# Designing a minibinder against a thiol-disulfide oxidoreductase

The target is a thiol-disulfide oxidoreductase from Betaproteobacteria.

Target sequence: MNDALAYPLTVYYDRSCPLCASEMHGLKALDSENRFALVDCSAADFDATLVHEAGIDPAQLMQIIHAQDAAGRWLRGVDVFVQVYAAAGLAPMVRLWSHPRLRPVFDRLYPWIARYRHWLTALGAQHFMHWLMGRLLRRRAKAMVAQSCANAACERRD

Starting binder: QRFNPFQFFFYELVLIFLLIELDDNEDNEEERRRKRKIALEILQGMIEMLLRFAEEAEENGDDDDAEEAYQQAKYYSFVYEEVEDEAQ

Predicted structure:
Amino acid sequence: MNDALAYPLTVYYDRSCPLCASEMHGLKALDSENRFALVDCSAADFDATLVHEAGIDPAQLMQIIHAQDAAGRWLRGVDVFVQVYAAAGLAPMVRLWSHPRLRPVFDRLYPWIARYRHWLTALGAQHFMHWLMGRLLRRRAKAMVAQSCANAACERRD
Amino acid sequence: QRFNPFQFFFYELVLIFLLIELDDNEDNEEERRRKRKIALEILQGMIEMLLRFAEEAEENGDDDDAEEAYQQAKYYSFVYEEVEDEAQ
């Protein structure tokens, strides 16, 4: 018996996290067939009735992304992102999150990054990562120029 | 309101790791090609996502958000070209 999902999905997300909210709002804008709907689980008036009936602690919604299909089946973590990217029509991202070699990495790292998402944002972790990437690329560019110059009998002359 | 998907932390961590391994190791050419292919696939996904968001932002009249997304897509396209050029 195949476990086909019943659309639409109800996706519970943390609107108090600006990066999380920006991502989910952007993906929802691409969801032209309305395959999912967003519910802010950080809202003070959030109705956790369905979550409690499923035996899920509402605090877990703030730690790991969750979604429920129209038949009441729950998804969490990476499986939610696979479905949301598919609904947005982003096939390369579906392949990335389902990649056999990367999926175990995403499954292991996602809970930690999600747990510390506010600290990572406050510390400017993305800016440091971009800076580090830039330094690595400049090192590689210099190495490629040096290799090309040696191979092609360097054009520079004294 | 910079567009910056939460998952891009994962993607950049993996990319940095792959770039370091491509720099430091004298592994066989097959392993280097595999690591390069994975990096290019990650970059392609990031670029496509950013372009789709930029197009949607333009349609909604959010020109500042669209411009930020296009600038980020240009950045990752530059990274893509640098990684691809090492295949020669």

All structures and outcomes here come from computation, not from experimental measurement.

## Side chains along the binder's helices

Trial 1. Following Leu13Phe and Glu48Asn, the target is predicted to be bound worse than by the template, the best design so far. In the template, binder Leu13 rests against target Met129, and Glu48 against target Leu90. The variant has no reliable placement, so crowding by the larger ring is only a guess.

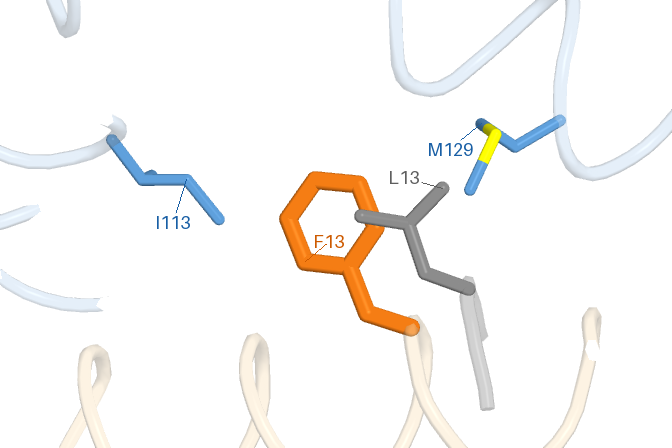
Leu13Phe, overlaid on the earlier pose near target Ile113 and Met129, with the old side chain gray, the new one orange and target residues blue. Each close-up shows one of several predicted models, with close polar atoms joined by dashes; only those that persist from model to model count as bonds in the text.

Trial 2. The variant with Pro5Thr and Met49Val shows a predicted loss of affinity. Binder Pro5 lies against target Glu23, while Met49 reaches target Leu27 and Tyr85. Short, branched valine may lack that reach, but the new pose is too uncertain to tell.

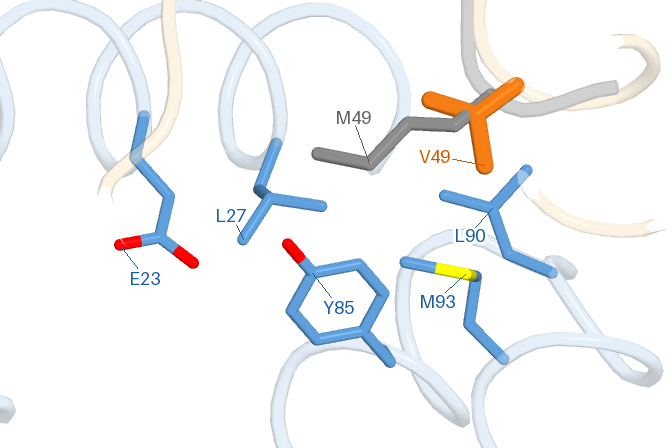
Met49Val with target Leu27, Tyr85, Leu90 and Met93.

Trial 3. Once Glu56Asn, Tyr75Asn and Val79Ala are introduced, the modelled interaction weakens. The original side chains touch target Ala29, His130 and the Met133/Leu137 pair, respectively. All three replacements are smaller and could cover less surface, though again no dependable pose emerges.

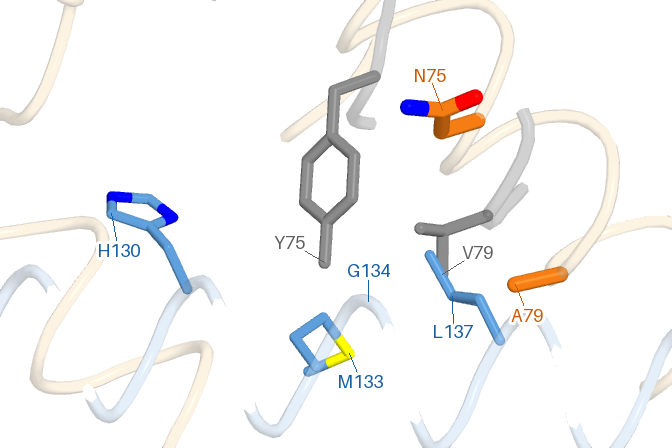
Tyr75Asn and Val79Ala with target His130, Met133 and Leu137.

## The target's Leu96 and Leu136 patches

Trial 4. Tyr11Phe and Ile38Phe, when placed in the template, shift predicted binding favorably. Binder Phe11 gives up tyrosine's hydrogen bond to target Trp97, but keeps its packing with Met93, Leu96 and Trp97 and adds Tyr85. Binder residue 38 moves from target Leu102 to Leu96, and a close approach between binder Arg34 and target Arg101, both positive, disappears. Nonpolar rings plausibly suit this greasy patch, although neither substitution can take the credit alone. Both are carried forward.

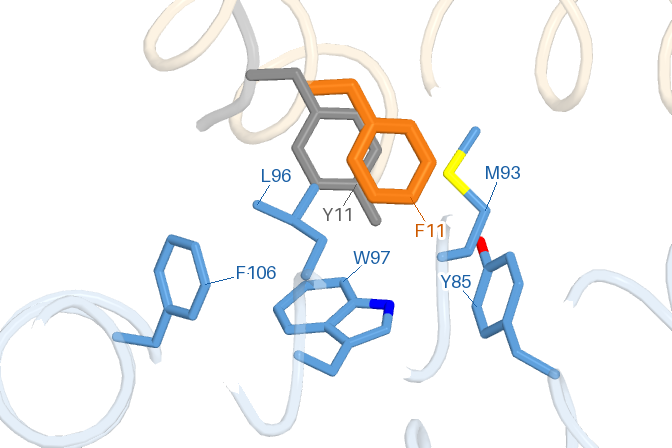
Tyr11Phe with target Tyr85, Met93, Leu96 and Trp97.

Trial 5. Under Leu15Ile and Glu41Arg, binding is predicted to be worse. Binder Leu15 contacts target Met133, and Glu41 forms a salt bridge with target Arg95. Reversing that charge could turn attraction into repulsion, but there is no trustworthy pose to confirm it.

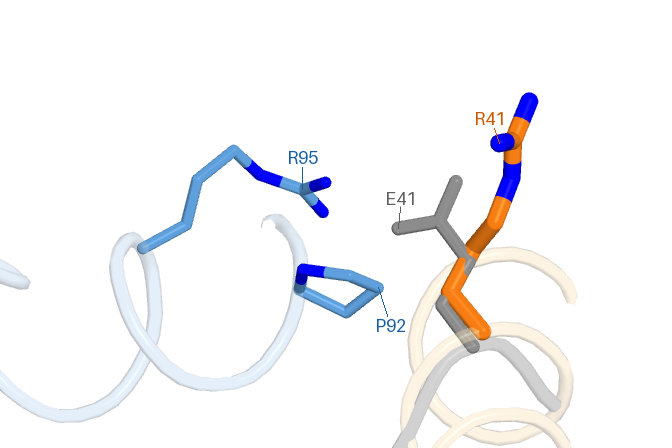
Glu41Arg, overlaid on the earlier pose, with target Pro92 and Arg95.

Trial 6. Following Phe3Met, Leu19Phe and Asp85Glu, the target is expected to be bound far worse than by the template. Beforehand, binder Phe3 touches target Ser22, binder Leu19 nestles against target Leu136 and Leu137, and Asp85 grazes target Met144. A rigid ring may fit poorly against the two leucines, but the variant cannot be placed with confidence and the cause stays open.

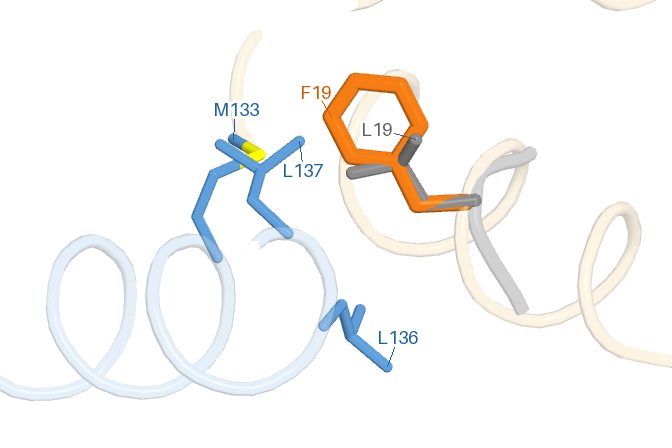
Leu19Phe, overlaid on the earlier pose, with target Met133, Leu136 and Leu137.

## The binder's N-terminal loop and helix 3

Trial 7. The variant with Asn4Met and Gln72Tyr brings a predicted gain in affinity. Binder Asn4 sits against target Leu19, whereas Met4 only brushes that residue and others, including Thr121 and Gln126. Binder Gln72 has no lasting contact, but Tyr72 in helix 3 lies against target Gln126 and His130. The ring's added coverage is a plausible cause, though binder Pro5 also gains contacts with target Leu19 and Cys20. Both substitutions enter the template.

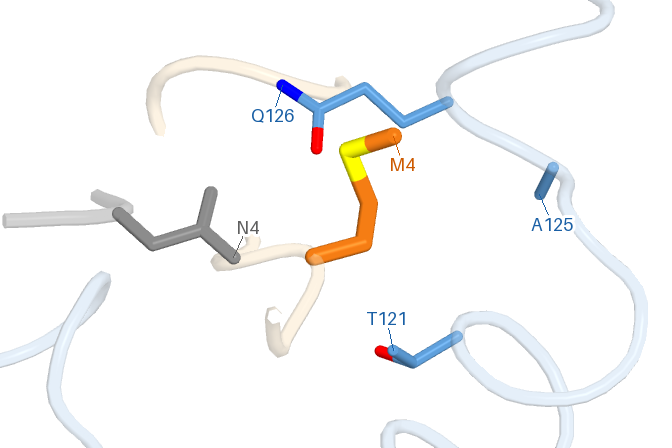
Asn4Met with target Thr121, Ala125 and Gln126, the old binder overlaid on the new pose.

Trial 8. Once Phe3Met and Ala39Met are introduced, the predicted interaction strengthens. Binder residue 3 trades target Cys17 for Arg117 and His118, perhaps because flexible methionine can settle where a ring cannot. Binder residue 39 makes no consistent contact in either form, so any contribution from it is probably indirect. Both are kept. Phe3Met also appears in trial 6, a reminder that a group's outcome is no verdict on each member.

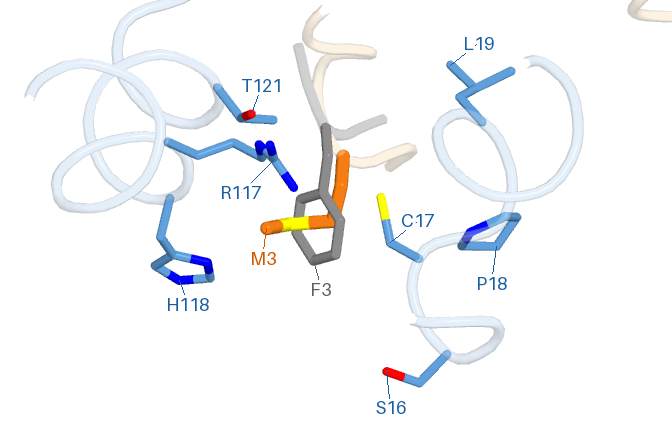
Phe3Met with target Cys17, Arg117 and His118.

## Helix 1 and its neighbors

Trial 9. Ile16Val and Glu41Val, when placed in the template, shift predicted binding very unfavorably. Binder Ile16 fits against target Met129, Leu132 and Met133, while Val16 holds no stable contact. Binder residue 41 loses its salt bridge to target Arg95 and ends up by target Ser22 and Gly26 as the binder shifts position. Weakening two separate anchors together may be what dislodges it.

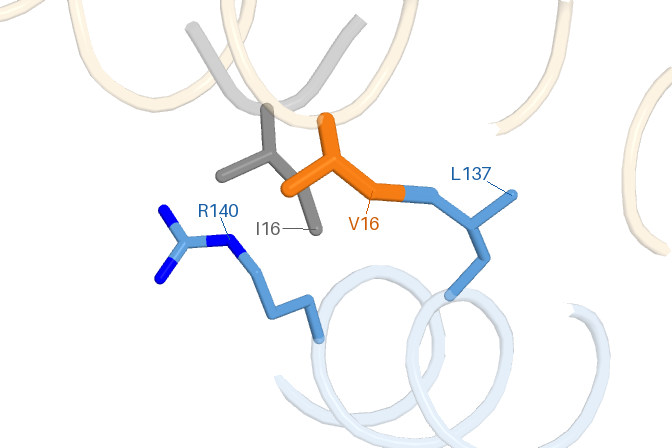
Ile16Val with target Leu137 and Arg140, the old binder overlaid on the new pose.

Trial 10. Under Met3Tyr, Gln7Ser and Ala57Phe, modelled binding is better. Binder Tyr3 leaves target Arg117 and His118 for Pro18, Leu19 and Thr121, and makes a backbone hydrogen bond with target Ser22. Binder Ser7 packs less than glutamine, yet preserves the hydrogen bonds to target Glu23 and Tyr85. Binder Phe57 reaches target Gly26, where alanine has no steady contact.

The backbones of binder Arg2 and Met4 now bond to target Gln126, and that of binder Phe6 to the backbone of target Leu19. A better-seated N-terminal segment may explain the gain, and all three substitutions are retained.

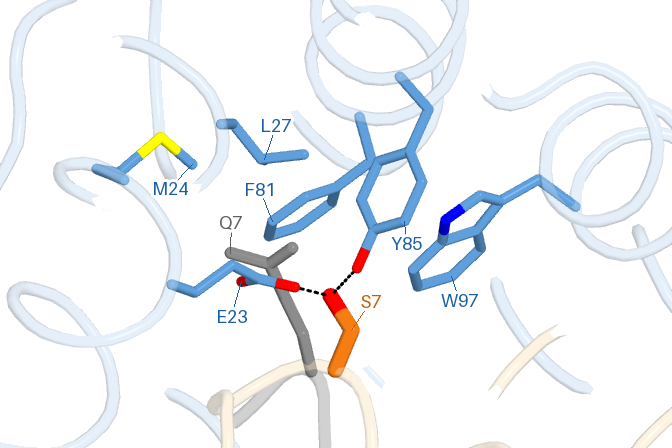
Gln7Ser with target Glu23, Phe81, Tyr85 and Trp97.

## The helix 3 edge

Trial 11. Following Ala69Leu and Glu82Leu, the target is predicted to be bound about as well as by the template. Binder residue 69 stays out of regular contact, and Leu82 leans on target Leu137 just as glutamate does. The loop's backbone bonds to target Gln126 are lost. Extra hydrophobicity here brings no evident net benefit, and the template stays unchanged.

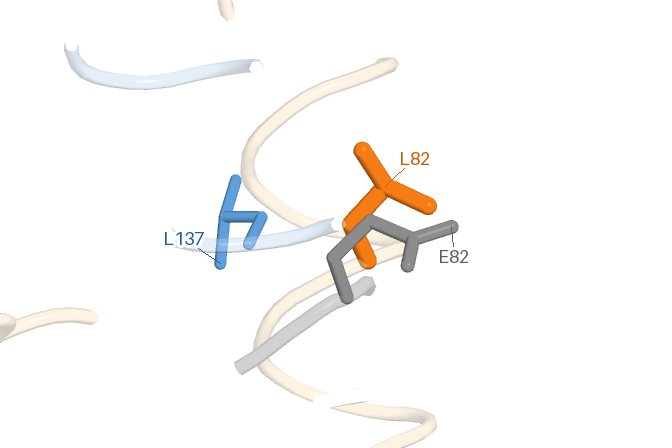
Glu82Leu with target Leu137.

## Around target Glu23, Trp97 and Tyr110

Trial 12. The variant with Ser7Lys and Leu22Glu shows a large predicted loss of affinity. Both new binder residues form salt bridges, Lys7 with target Glu23 and Glu22 with target Arg140. However, Ser7's hydrogen bonds to target Glu23 and Tyr85 disappear, as does Leu22's backbone bond to Arg140. Charged groups pay a price to shed water, and these pairs may not repay it.

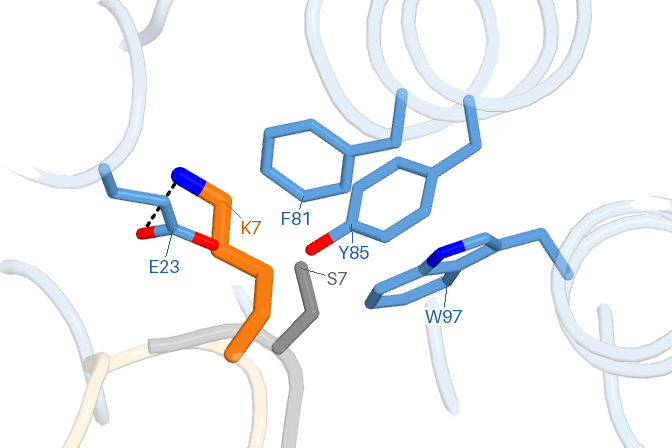
Ser7Lys with target Glu23, Phe81, Tyr85 and Trp97.

Trial 13. Once Phe6Val and Val79Ile are introduced, the computed interaction weakens. Binder Phe6 spans target Leu19, Cys20, Phe81, Tyr110, Ile113 and Ala114. Valine keeps only Tyr110, Ile113 and Ala114, and loses the backbone bond to target Leu19. Binder Ile79 retains valine's partners, target Met133 and Leu137, so an underfilled pocket at position 6 is the likelier cause.

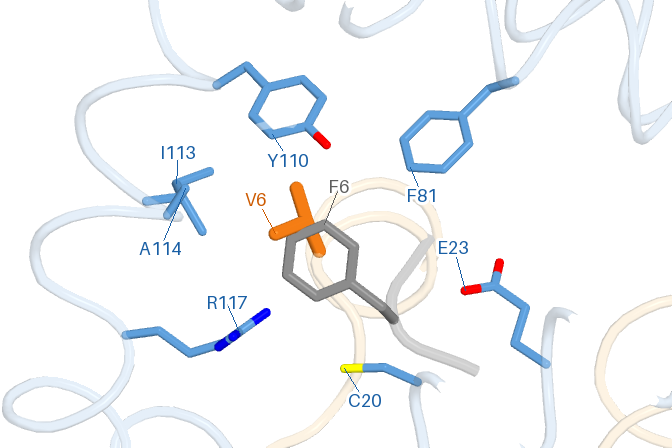
Phe6Val with target Cys20, Phe81, Tyr110, Ile113 and Ala114.

Trial 14. Ser7Gly, Phe11Arg and Phe53Ser, when placed in the template, shift predicted binding sharply for the worse. Binder Gly7 loses serine's hydrogen bonds. Binder Arg11 takes over target Glu23 and Tyr85 as polar partners but abandons Leu96. Binder Ser53 bonds to target Ser22 instead of covering Gly26, Leu27 and Leu30 as phenylalanine does. The binder moves on the target, suggesting that the new polar contacts cannot stand in for the two rings.

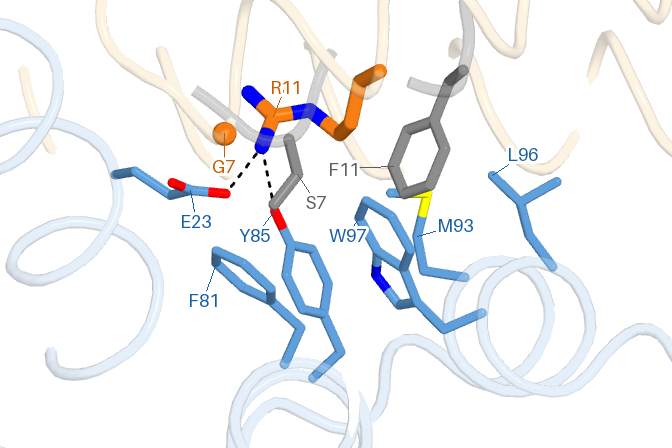
Phe11Arg and Ser7Gly with target Glu23, Tyr85, Leu96 and Trp97.

Trial 15. Under Tyr3Trp and Pro5Glu, binding is expected to be worse. Binder Trp3 merely skims target Ser22 and Gln126, giving up tyrosine's hold on target Pro18, Leu19 and Thr121. Binder Glu5 adds hydrogen bonds to target Ser22 and the Glu23 backbone, but brings a negative charge near Glu23 and removes proline's rigidity. Either substitution could unsettle the loop.

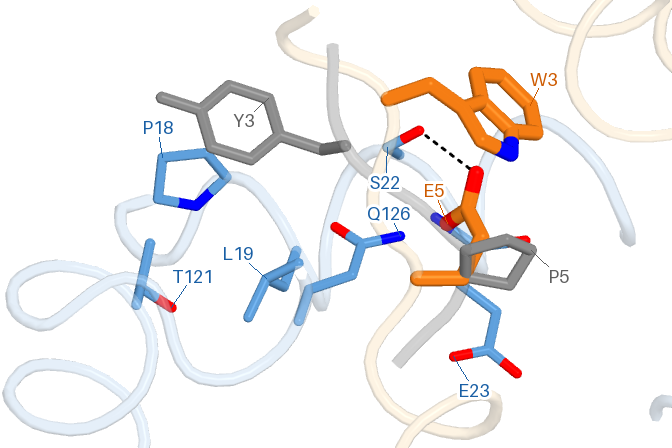
Tyr3Trp and Pro5Glu with target Pro18, Leu19, Ser22, Glu23 and Thr121.

Trial 16. Following Pro5Gln and Phe10Tyr, the target is predicted to be bound far worse than by the template. Binder residue 5 still touches target Glu23, and residue 10 still meets target Trp97, Phe106, Leu109, Tyr110 and Ile113, so their own contacts do not explain the drop. The added hydroxyl may be costly in such nonpolar surroundings. Alternatively, losing proline may loosen the loop, where binder Tyr3 slips off target Pro18 and Leu19.

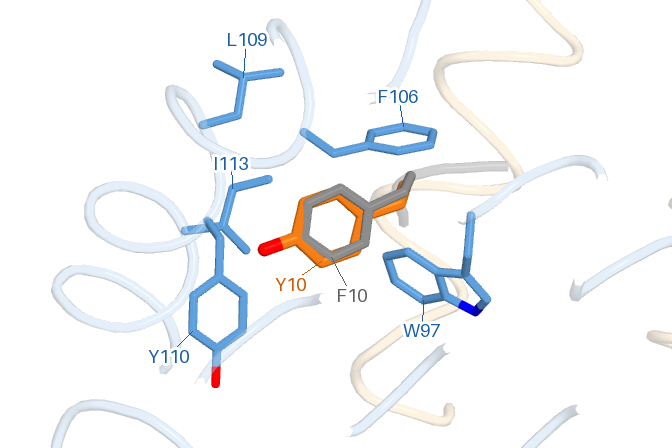
Phe10Tyr with target Trp97, Phe106, Leu109, Tyr110 and Ile113.

Trial 17. The variant with Ser7Arg, Val14Ala and Phe53Met gives a large predicted loss of affinity. Like lysine, binder Arg7 pairs with target Glu23 but lacks serine's bond to Tyr85. Binder Ala14 keeps target Phe106 while exchanging Leu102 for Leu96, and Met53 leaves target Gly26, Leu27 and Leu30 for Leu19, Ser22 and Glu23. Position 7 seems to prefer a neutral hydrogen-bonding group, although it is never changed alone.

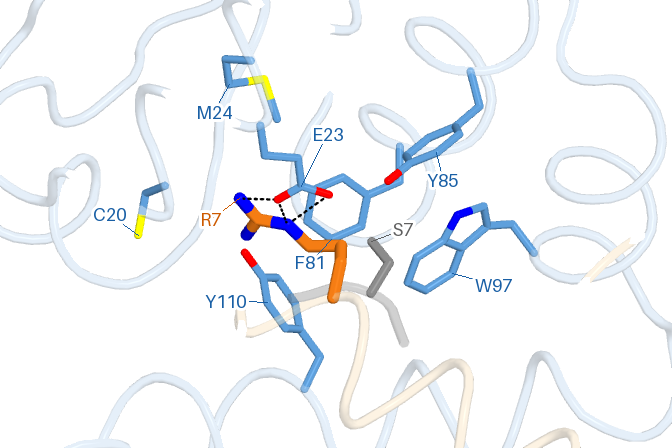
Ser7Arg with target Glu23, Phe81, Tyr85 and Trp97.

## The target's Met129 and His130

Trial 18. Once Leu13Phe and Tyr75Asn are introduced, the predicted interaction weakens greatly. Binder Phe13 contacts target Leu109 instead of leucine's partner, Met129. Binder Asn75 loses both tyrosine's packing on target His130 and its hydrogen bond to that residue's backbone. Each substitution also features in an earlier unfavorable variant, so both are suspect, but neither is isolated.

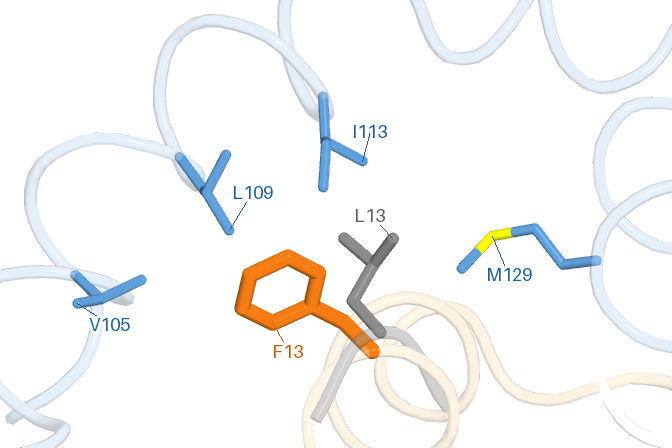
Leu13Phe with target Leu109, Ile113 and Met129.

## The whole interface

The best design is that of trial 10, which has a confidently modelled interface and is predicted to bind far better than the starting binder. It carries Phe3Tyr, Asn4Met, Gln7Ser, Tyr11Phe, Ile38Phe, Ala39Met, Ala57Phe and Gln72Tyr.

Final binder: QRYMPFSFFFFELVLIFLLIELDDNEDNEEERRRKRKFMLEILQGMIEMLLRFAEEFEENGDDDDAEEAYQYAKYYSFVYEEVEDEAQ

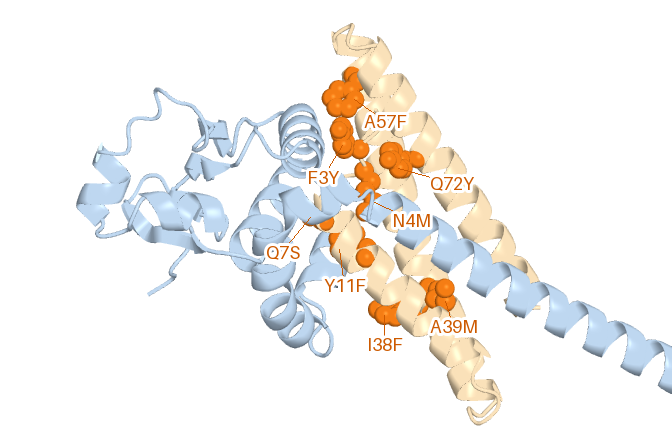
The final complex, with the target pale blue, the binder pale orange and side chains that differ from the start as orange spheres.

The predictions favor a hydrophobic face on binder helix 1. Phenylalanines at 6, 10 and 11 cover the target surface around Trp97, Tyr110 and Ile113, while aliphatic Leu13, Ile16 and Leu19 follow the target helix from Met129 to Leu137. Binder position 7 suits a neutral polar residue that bonds to target Glu23 and Tyr85.

Around that core, the favored binder has Tyr3 and Pro5 in the loop, Phe38 near target Leu96, and Met49 and Phe53 against the target's Leu27–Leu90 surface. Binder tyrosines 72, 75 and 76 combine packing with hydrogen bonds at target Gln126 and His130, and acidic Asp23 and Glu86 meet target Arg139 and Arg140.

With the caveat that substitutions always come in groups, the predictions argue against shrinking the hydrophobic anchors, putting rings at binder positions 13 or 19, adding a hydroxyl at 10, replacing Pro5 or Glu41, and placing positive charges at 7 or 11 in exchange for close packing and neutral hydrogen bonds.